The target is prefoldin subunit beta from Archaea.

Target sequence: MQKIPPNIQHEIQQFQQMEQQYQMVAAQKQKLSIELNETTLALQELEKEADIVYKSIGSILVKTDKEELKKELGEKKENLDVRLKTLERQEQRLLEKLKNMRAKIEQMLGSAGVQAG

Starting minibinder: MRPEDIQTPEDAERFLLAVGRENGVAPEQVREALREAIKDRGSSPKALQQFARLLMAIMRAMS

Computed backbone of the complex, before any changes:
């Protein structure tokens, strides 16, 4: 196997670590996006009700005022919106770093005369 | 089963128990909530479907 210089091996290892971080952020973003959609749908369904509804607390359904639940879900929605925006920015930064690191590794391999085979 | 496929209280119970299971909600709590919904709203397919959509959304959002 053709030996890759140690400095290039280091860059490849850093790229792989950054790629793992990107995958973790993307997975968390997807999870929060699903939660945001479910919270939004719950608010939409709740709007159709007059007074008393149920909310889930762990494994227990408890009667609650429509307006109390609407406030709780609204606060949850706002929190998810903020966290999603933060994760989107993190995802974009990691994606840009990955693109730059890939280009750097390709340039280093070309300058060293190493052909990836 | 989707909520729009619900025609009977038994359909609603099966549906909501499955959703409750997925979201960690105790089966007896689901049965009690459905029983009260039928008492308050009746058991027409439309009433059952509307309650099922509401409770499903709450369980998913709050779990």
């Amino acid at each position: 196997m053709q030996k890759i210089p140690p400095n290039i091996q280091h860059e490849i290892q850093q790229f792989q670590q950054m790629e793992q971080q990107y995958q973790m952020v993307a997975a968390q973003k997807q999870k929060l996006s699903i939660e945001l959609n479910e919270t939004t749908l719950a608010l939409q369904e709740l709007e159709k009700e007059a007074d008393i509804v149920y909310k889930s607390i762990g494994s227990i359904l408890v009667k609650t005022d429509k307006e109390e639940l609407k406030k709780e879900l609204g606060e949850k929605k706002e929190n998810l919106d903020v966290r999603l925006k933060t994760l989107e920015r993190q995802e974009q930064r990691l994606l840009e770093k990955l693109k730059n690191m890939r280009a750097k590794i390709e340039q280093m391999l070309g300058s060293a005369g190493v052909q990836a085979g | 089963m989707r909520p729009e496929d619900i025609q009977t209280p038994e359909d609603a119970e099966r549906f909501l128990l499955a959703v409750g299971r997925e979201n960690g909600v105790a089966p007896e709590q689901v049965r009690e909530a459905l029983r009260e919904a039928i008492k308050d709203r009746g058991s027409s397919p439309k009433a059952l479907q509307q309650f099922a959509r509401l409770l499903m959304a709450i369980m998913r959002a709050m779990s």

All structures and outcomes here come from computational prediction, not measurement, and real binding may differ.

## Variant 1: E32A

Binder Glu32, in helix 2, only grazes target Tyr54. Substituting alanine is predicted to be strongly deleterious, and no reliable binding pose emerges. So slight a contact does not explain the loss. The starting design remains the incumbent, the best design so far.

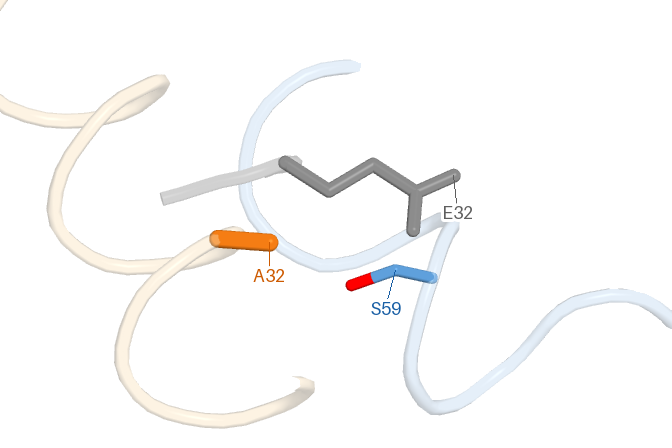
E32A near target Ser59, with the old side chain in gray, the new one in orange and target residues in blue. These views use one predicted model apiece and draw its polar contacts as dashes; some don't hold up in repeat predictions, and the text doesn't count them.

## Variant 2: R41I

Arg41, in binder helix 2, forms a salt bridge with target Glu49. With isoleucine here, the modelled interaction gets much weaker. Ile41 merely brushes target Val53, and the binder shifts, gaining contacts with target Ile52, Val53 and Ile57 while its Ala26, Gln29 and Ala33 lose theirs with target Ser59, Leu61 and Tyr54. The charge pair probably helps position the binder.

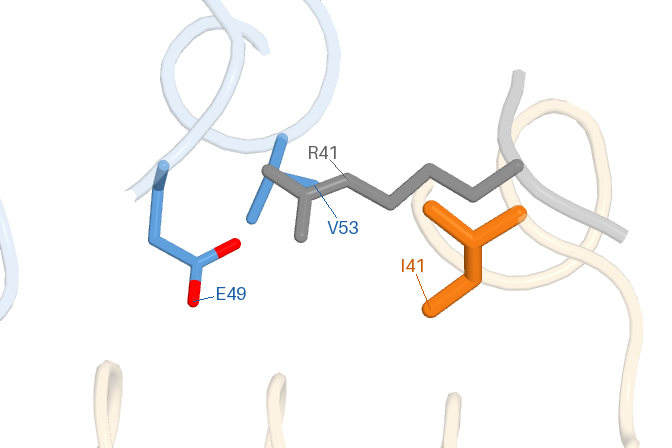
R41I with target Glu49 and Val53.

## Variant 3: S63E

The binder's C-terminal Ser63 has no lasting target contact. Glutamate is expected to hurt badly, leaving no dependable pose. Repulsion from nearby target glutamates is possible, but no lost contact accounts for the result.

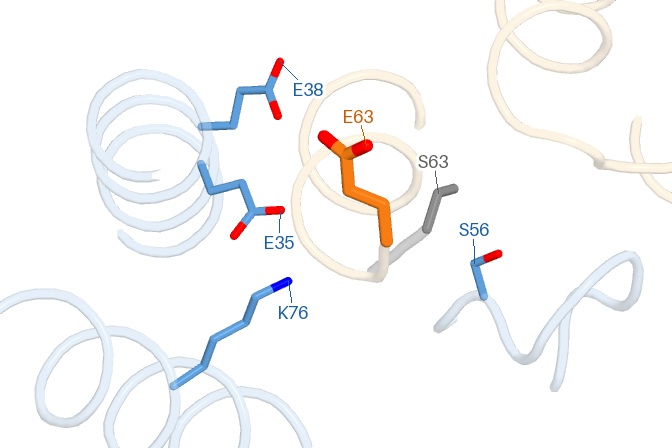
S63E laid onto the incumbent's pose, with target Glu35, Glu38, Ser56 and Lys76.

## Variant 4: I58E, R60V

In binder helix 3, Ile58 rests against target Tyr54, Lys55 and Leu69, and Arg60 against target Glu38. The variant is predicted to bind far worse and cannot be placed reliably. Burying a carboxylate could be costly, as could removing a positive charge beside Glu38.

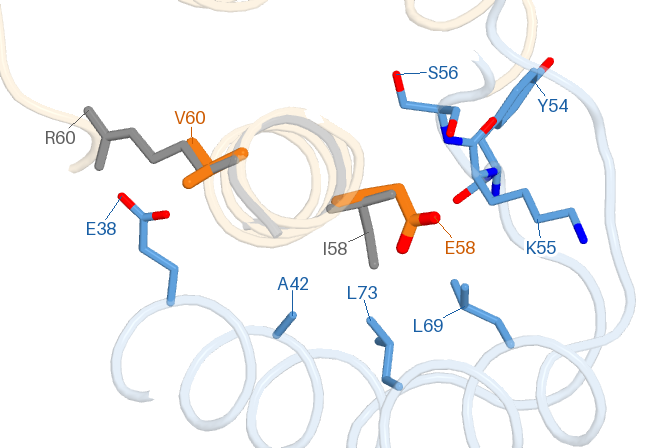
I58E and R60V laid onto the incumbent's pose, with target residues including Glu38, Tyr54, Lys55 and Leu69.

## Variant 5: Q7E, D40E, Q50R

Binder Gln7, in a loop, and Asp40, in helix 2, make no persistent target contact, while Gln50 in helix 3 grazes target Glu49. This combination outperforms the incumbent in silico, and all three substitutions are carried forward.

Glu7 stays out of contact, but Glu40 forms a salt bridge with target Lys63, and Arg50 with target Glu49. Longer side chains of complementary charge plausibly explain the gain, though their separate contributions are unknown.

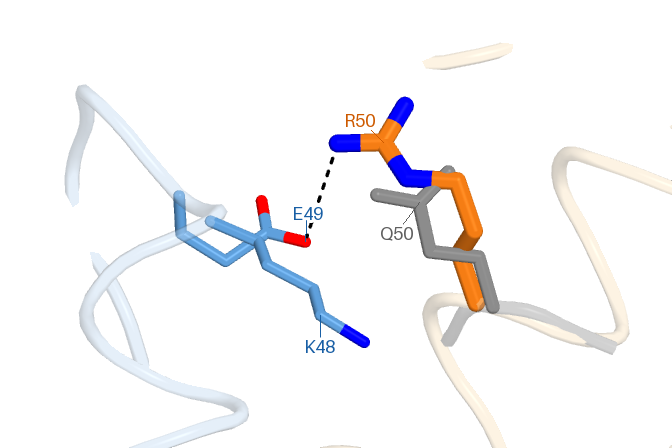
Q50R with target Lys48 and Glu49.

## Variant 6: E36S, R53Y, R60Q

Glu36, in binder helix 2, forms a salt bridge with target Lys63. In helix 3, Arg53 and Arg60 lie against target Glu45 and Glu38, respectively. The modelled interaction gets much weaker. Ser36 hydrogen-bonds to target Tyr54 and Lys63, Tyr53 keeps the Glu45 contact, and Gln60 hardly reaches Glu38. Each substitution removes a charge that complemented the target, which may be their shared cost.

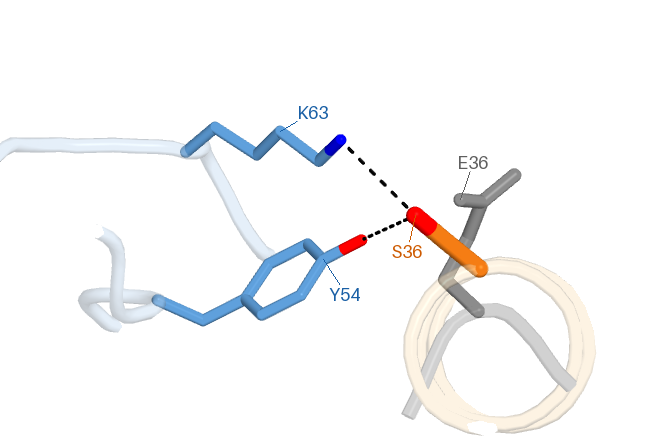
E36S with target Tyr54 and Lys63.

## Variant 7: M62Q

Met62, at the end of binder helix 3, nestles against target Lys55, Leu69 and Leu73. Glutamine is predicted to be neutral, so the incumbent keeps methionine. Gln62 leaves the leucines, contacts target Lys55 and Ser56, and hydrogen-bonds to target Glu72 and the Ser56 backbone. These polar contacts appear to offset the lost hydrophobic packing.

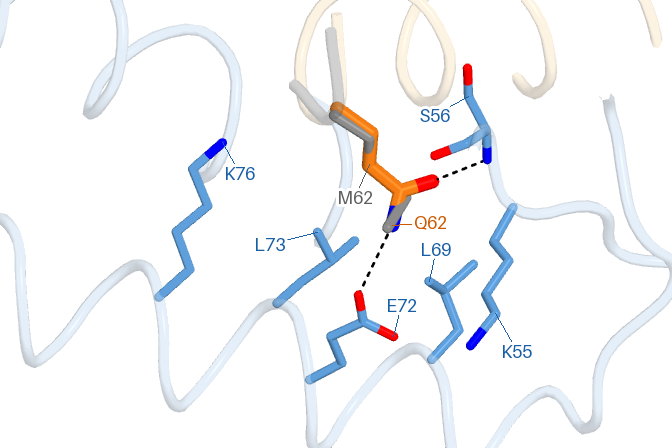
M62Q with target Lys55, Ser56, Leu69, Glu72, Leu73 and Lys76.

## Variant 8: E36V, E40L, F51Y

Binder Glu36 and Glu40 both pair with target Lys63, and Phe51 in helix 3 leans on target Tyr54. The variant underperforms by a wide margin in silico. Val36 only skims target Tyr54 and Lys63, Leu40 loses contact, and Tyr51 lightly touches target Glu49 and Tyr54. Leaving the lysine without acidic partners is a likely cause, although looser aromatic packing may contribute.

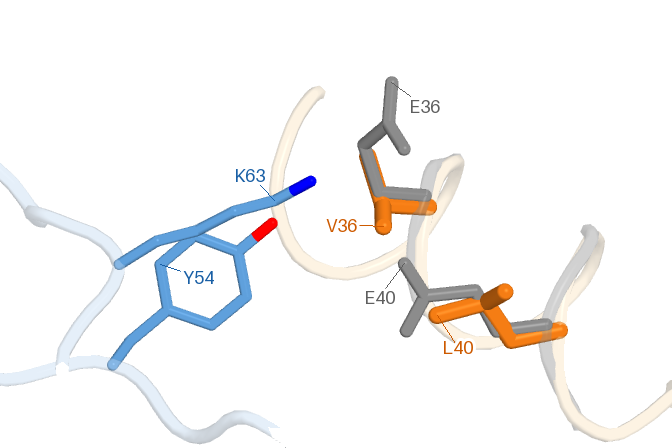
E36V and E40L with target Tyr54 and Lys63.

## Variant 9: F51Q, A61D

Binder Phe51 contacts target Tyr54, while the backbone of Ala61 in helix 3 hydrogen-bonds to target Lys76. These substitutions are expected to hurt severely, and no convincing pose is found. Glutamine gives up the aromatic ring, and aspartate tends to destabilize helices, so either could be responsible.

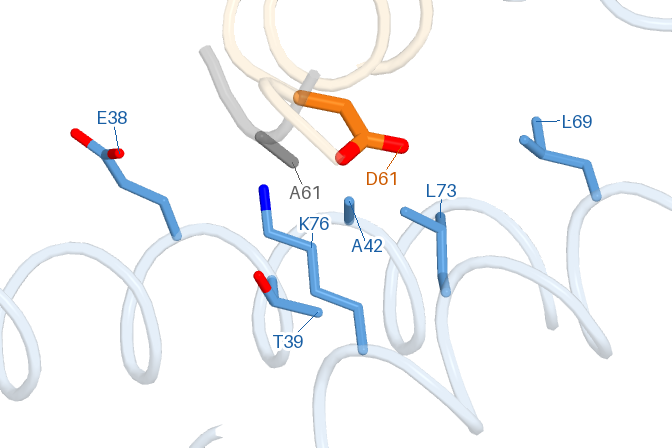
A61D laid onto the incumbent's pose, with target residues including Ala42, Leu73 and Lys76.

## Variant 10: A57E, R60Y

In binder helix 3, Ala57 fits against target Ala42, and Arg60 against target Glu38. The pair is predicted to be highly deleterious, with no trustworthy pose. Glutamate may crowd the close alanine contact and repel target Glu45, while tyrosine removes a positive charge from beside this acidic helix.

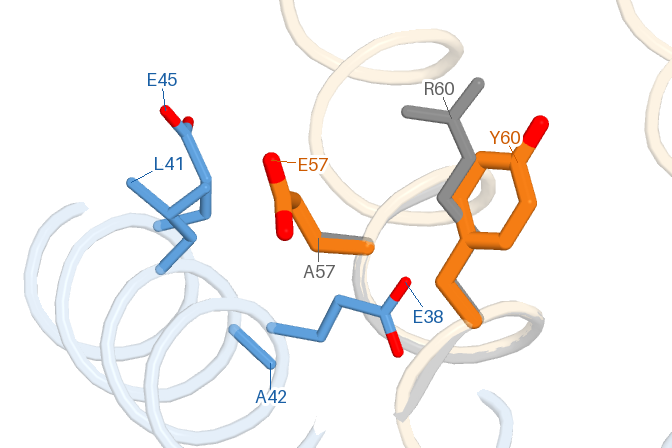
A57E and R60Y laid onto the incumbent's pose, with target Glu38, Leu41, Ala42 and Glu45.

## Variant 11: Q29L, E40D, R50H

Gln29, in binder helix 2, lies along target Ile60 and Leu61 and hydrogen-bonds to the Leu61 backbone. Binder Glu40 and Arg50 pair with target Lys63 and Glu49. This variant is predicted to bind much worse.

Leu29 keeps the packing but cannot make the hydrogen bond, and the shorter Asp40 and His50 lose their salt bridges. Binder Phe51 also leaves target Tyr54, while Met62 gains target Ser56. The lost polar contacts probably matter, and Asp40 suggests that charge needs sufficient reach.

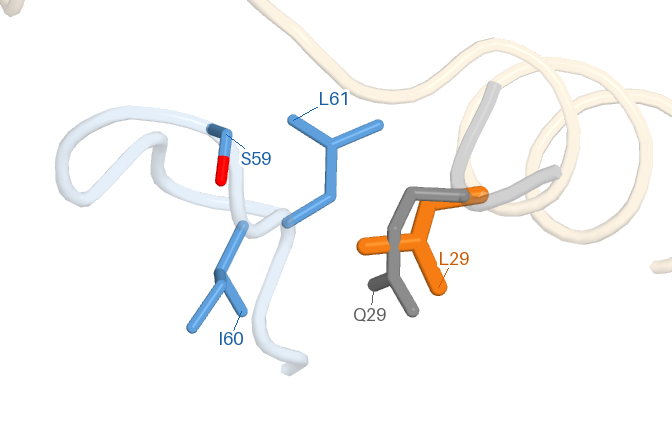
Q29L with target Ser59, Ile60 and Leu61.

## Variant 12: L54K, M62Y

Leu54, in binder helix 3, sits against target Glu45, Leu46 and Glu49, and Met62 against target Lys55, Leu69 and Leu73. The modelled interaction gets far weaker.

Lys54 trades its packing for a salt bridge with Glu49. Tyr62 keeps methionine's contacts and adds target Ser56 and a hydrogen bond to target Glu72. Elsewhere, binder Arg41 switches from target Glu49 to Asp51, Glu40 loses target Lys63, and Ile58 loses target Tyr54. The new bonds seem to come at the expense of established ones.

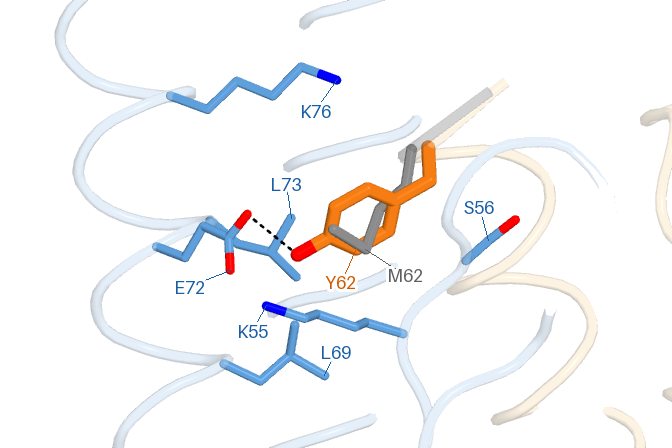
M62Y with target Lys55, Ser56, Leu69, Glu72, Leu73 and Lys76.

## Variant 13: E36Y, E40M, M59K

Binder Glu36 and Glu40 share target Lys63, and Met59 in helix 3 brushes target Ser56 and Leu61. The substitutions are expected to hurt greatly, and the binder finds no reliable placement. As in variant 8, Lys63 loses its acidic partners, though placing lysine near hydrophobic Leu61 could also be costly.

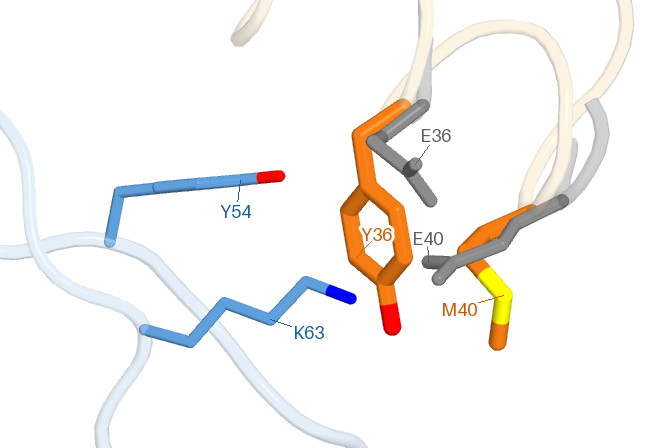
E36Y and E40M laid onto the incumbent's pose, with target Tyr54 and Lys63.

## Variant 14: L54Y

Binder Leu54 contacts target Glu45, Leu46 and Glu49. Tyrosine here is predicted to be beneficial, and this variant becomes the incumbent.

The new ring keeps those contacts, reaches target Val53 and hydrogen-bonds to the backbone of the target's own Tyr54. Binder Met62 gains target Ser56, while Arg53 loses target Glu45 and Ile58 loses target Tyr54 and Leu69. Tyrosine likely succeeds by adding a polar bond while preserving the packing that lysine gave up.

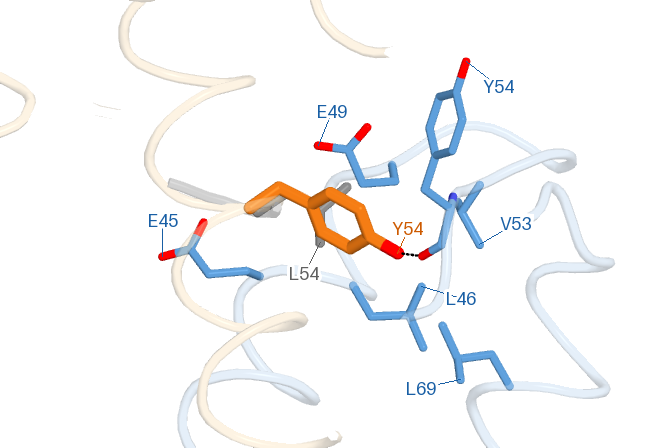
L54Y with target Glu45, Leu46, Glu49, Val53, Tyr54 and Leu69.

## Variant 15: E28Q, E32A

In binder helix 2, Glu28 has no stable target contact and Glu32 grazes target Tyr54. The variant is predicted to bind better, and both substitutions are kept.

Gln28 remains out of contact and Ala32 still only grazes, but binder Tyr54 now also packs against target Tyr54. Reduced negative charge might help, though the contacts offer little explanation. E32A alone was strongly deleterious in the starting design's prediction, so its effect seems to depend on the surrounding sequence.

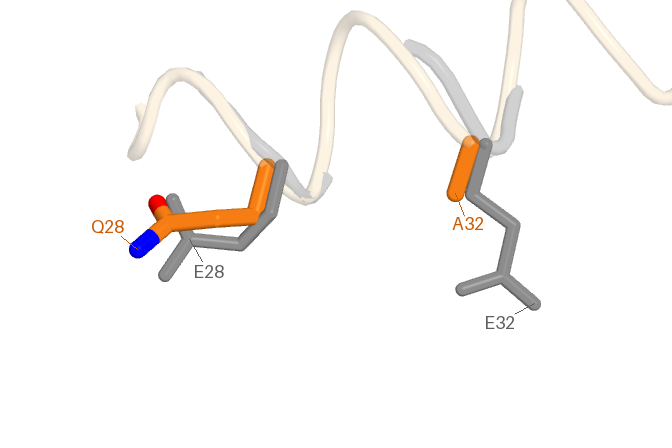
E32A and E28Q, with no target residue close enough to be drawn.

## Variant 16: V25E, R60Y, A61F

Val25, in a binder loop, rests on target Leu61. Binder Arg60 meets target Glu38, and the Ala61 backbone bonds to target Lys76. The variant falls far short of the incumbent in silico, with no credible pose. A charge against leucine, the missing arginine or a bulky ring replacing alanine could each be responsible.

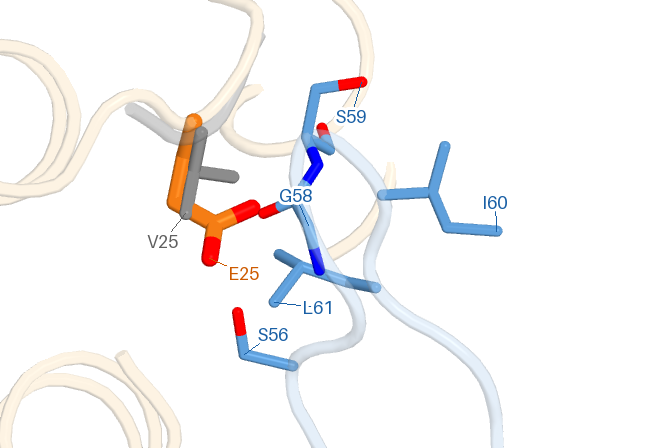
V25E laid onto the incumbent's pose, with target Ser56, Gly58, Ser59, Ile60 and Leu61.

## What the target wants

Variant 15 is the best design overall. It carries Q7E, E28Q, E32A, D40E, Q50R and L54Y, and is predicted to bind far better than the start, with a confidently modelled interface.

Final sequence: MRPEDIETPEDAERFLLAVGRENGVAPQQVRAALREAIKERGSSPKALQRFARYLMAIMRAMS

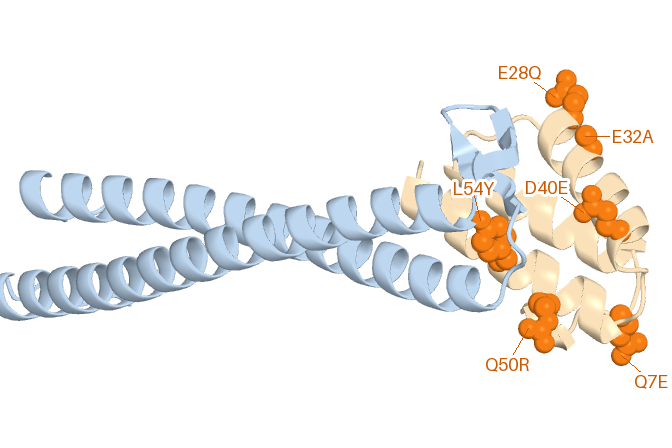
The final complex, with the target in pale blue, the binder in pale orange and side chains that differ from the start as orange spheres.

The predictions favor long, complementary charges: binder Glu36 and Glu40 for target Lys63, Arg41 for target Glu49, and probably Arg60 beside target Glu38. Arg50 arrived with an improvement, but its salt bridge is not among the final contacts.

They also favor tyrosine at binder position 54, where it packs between the target's helix and strand and bonds to the backbone. Binder Val25 and Leu55 cover target Leu61, Ala33 and Phe51 meet target Tyr54, and Ile58 meets target Lys55. The Ala26 backbone and Gln29 hydrogen-bond to the target backbone at Ser59 and Leu61. Small residues appear to suit binder positions 57 and 61, while 62 accepts methionine or glutamine.

The predictions argue against removing the charge pairs, putting charges into hydrophobic contacts, or adding acidic residues near the binder's C-terminus. Much of this rests on combined substitutions, so the single-position evidence is clearest for keeping Arg41 and choosing Tyr54 in the binder.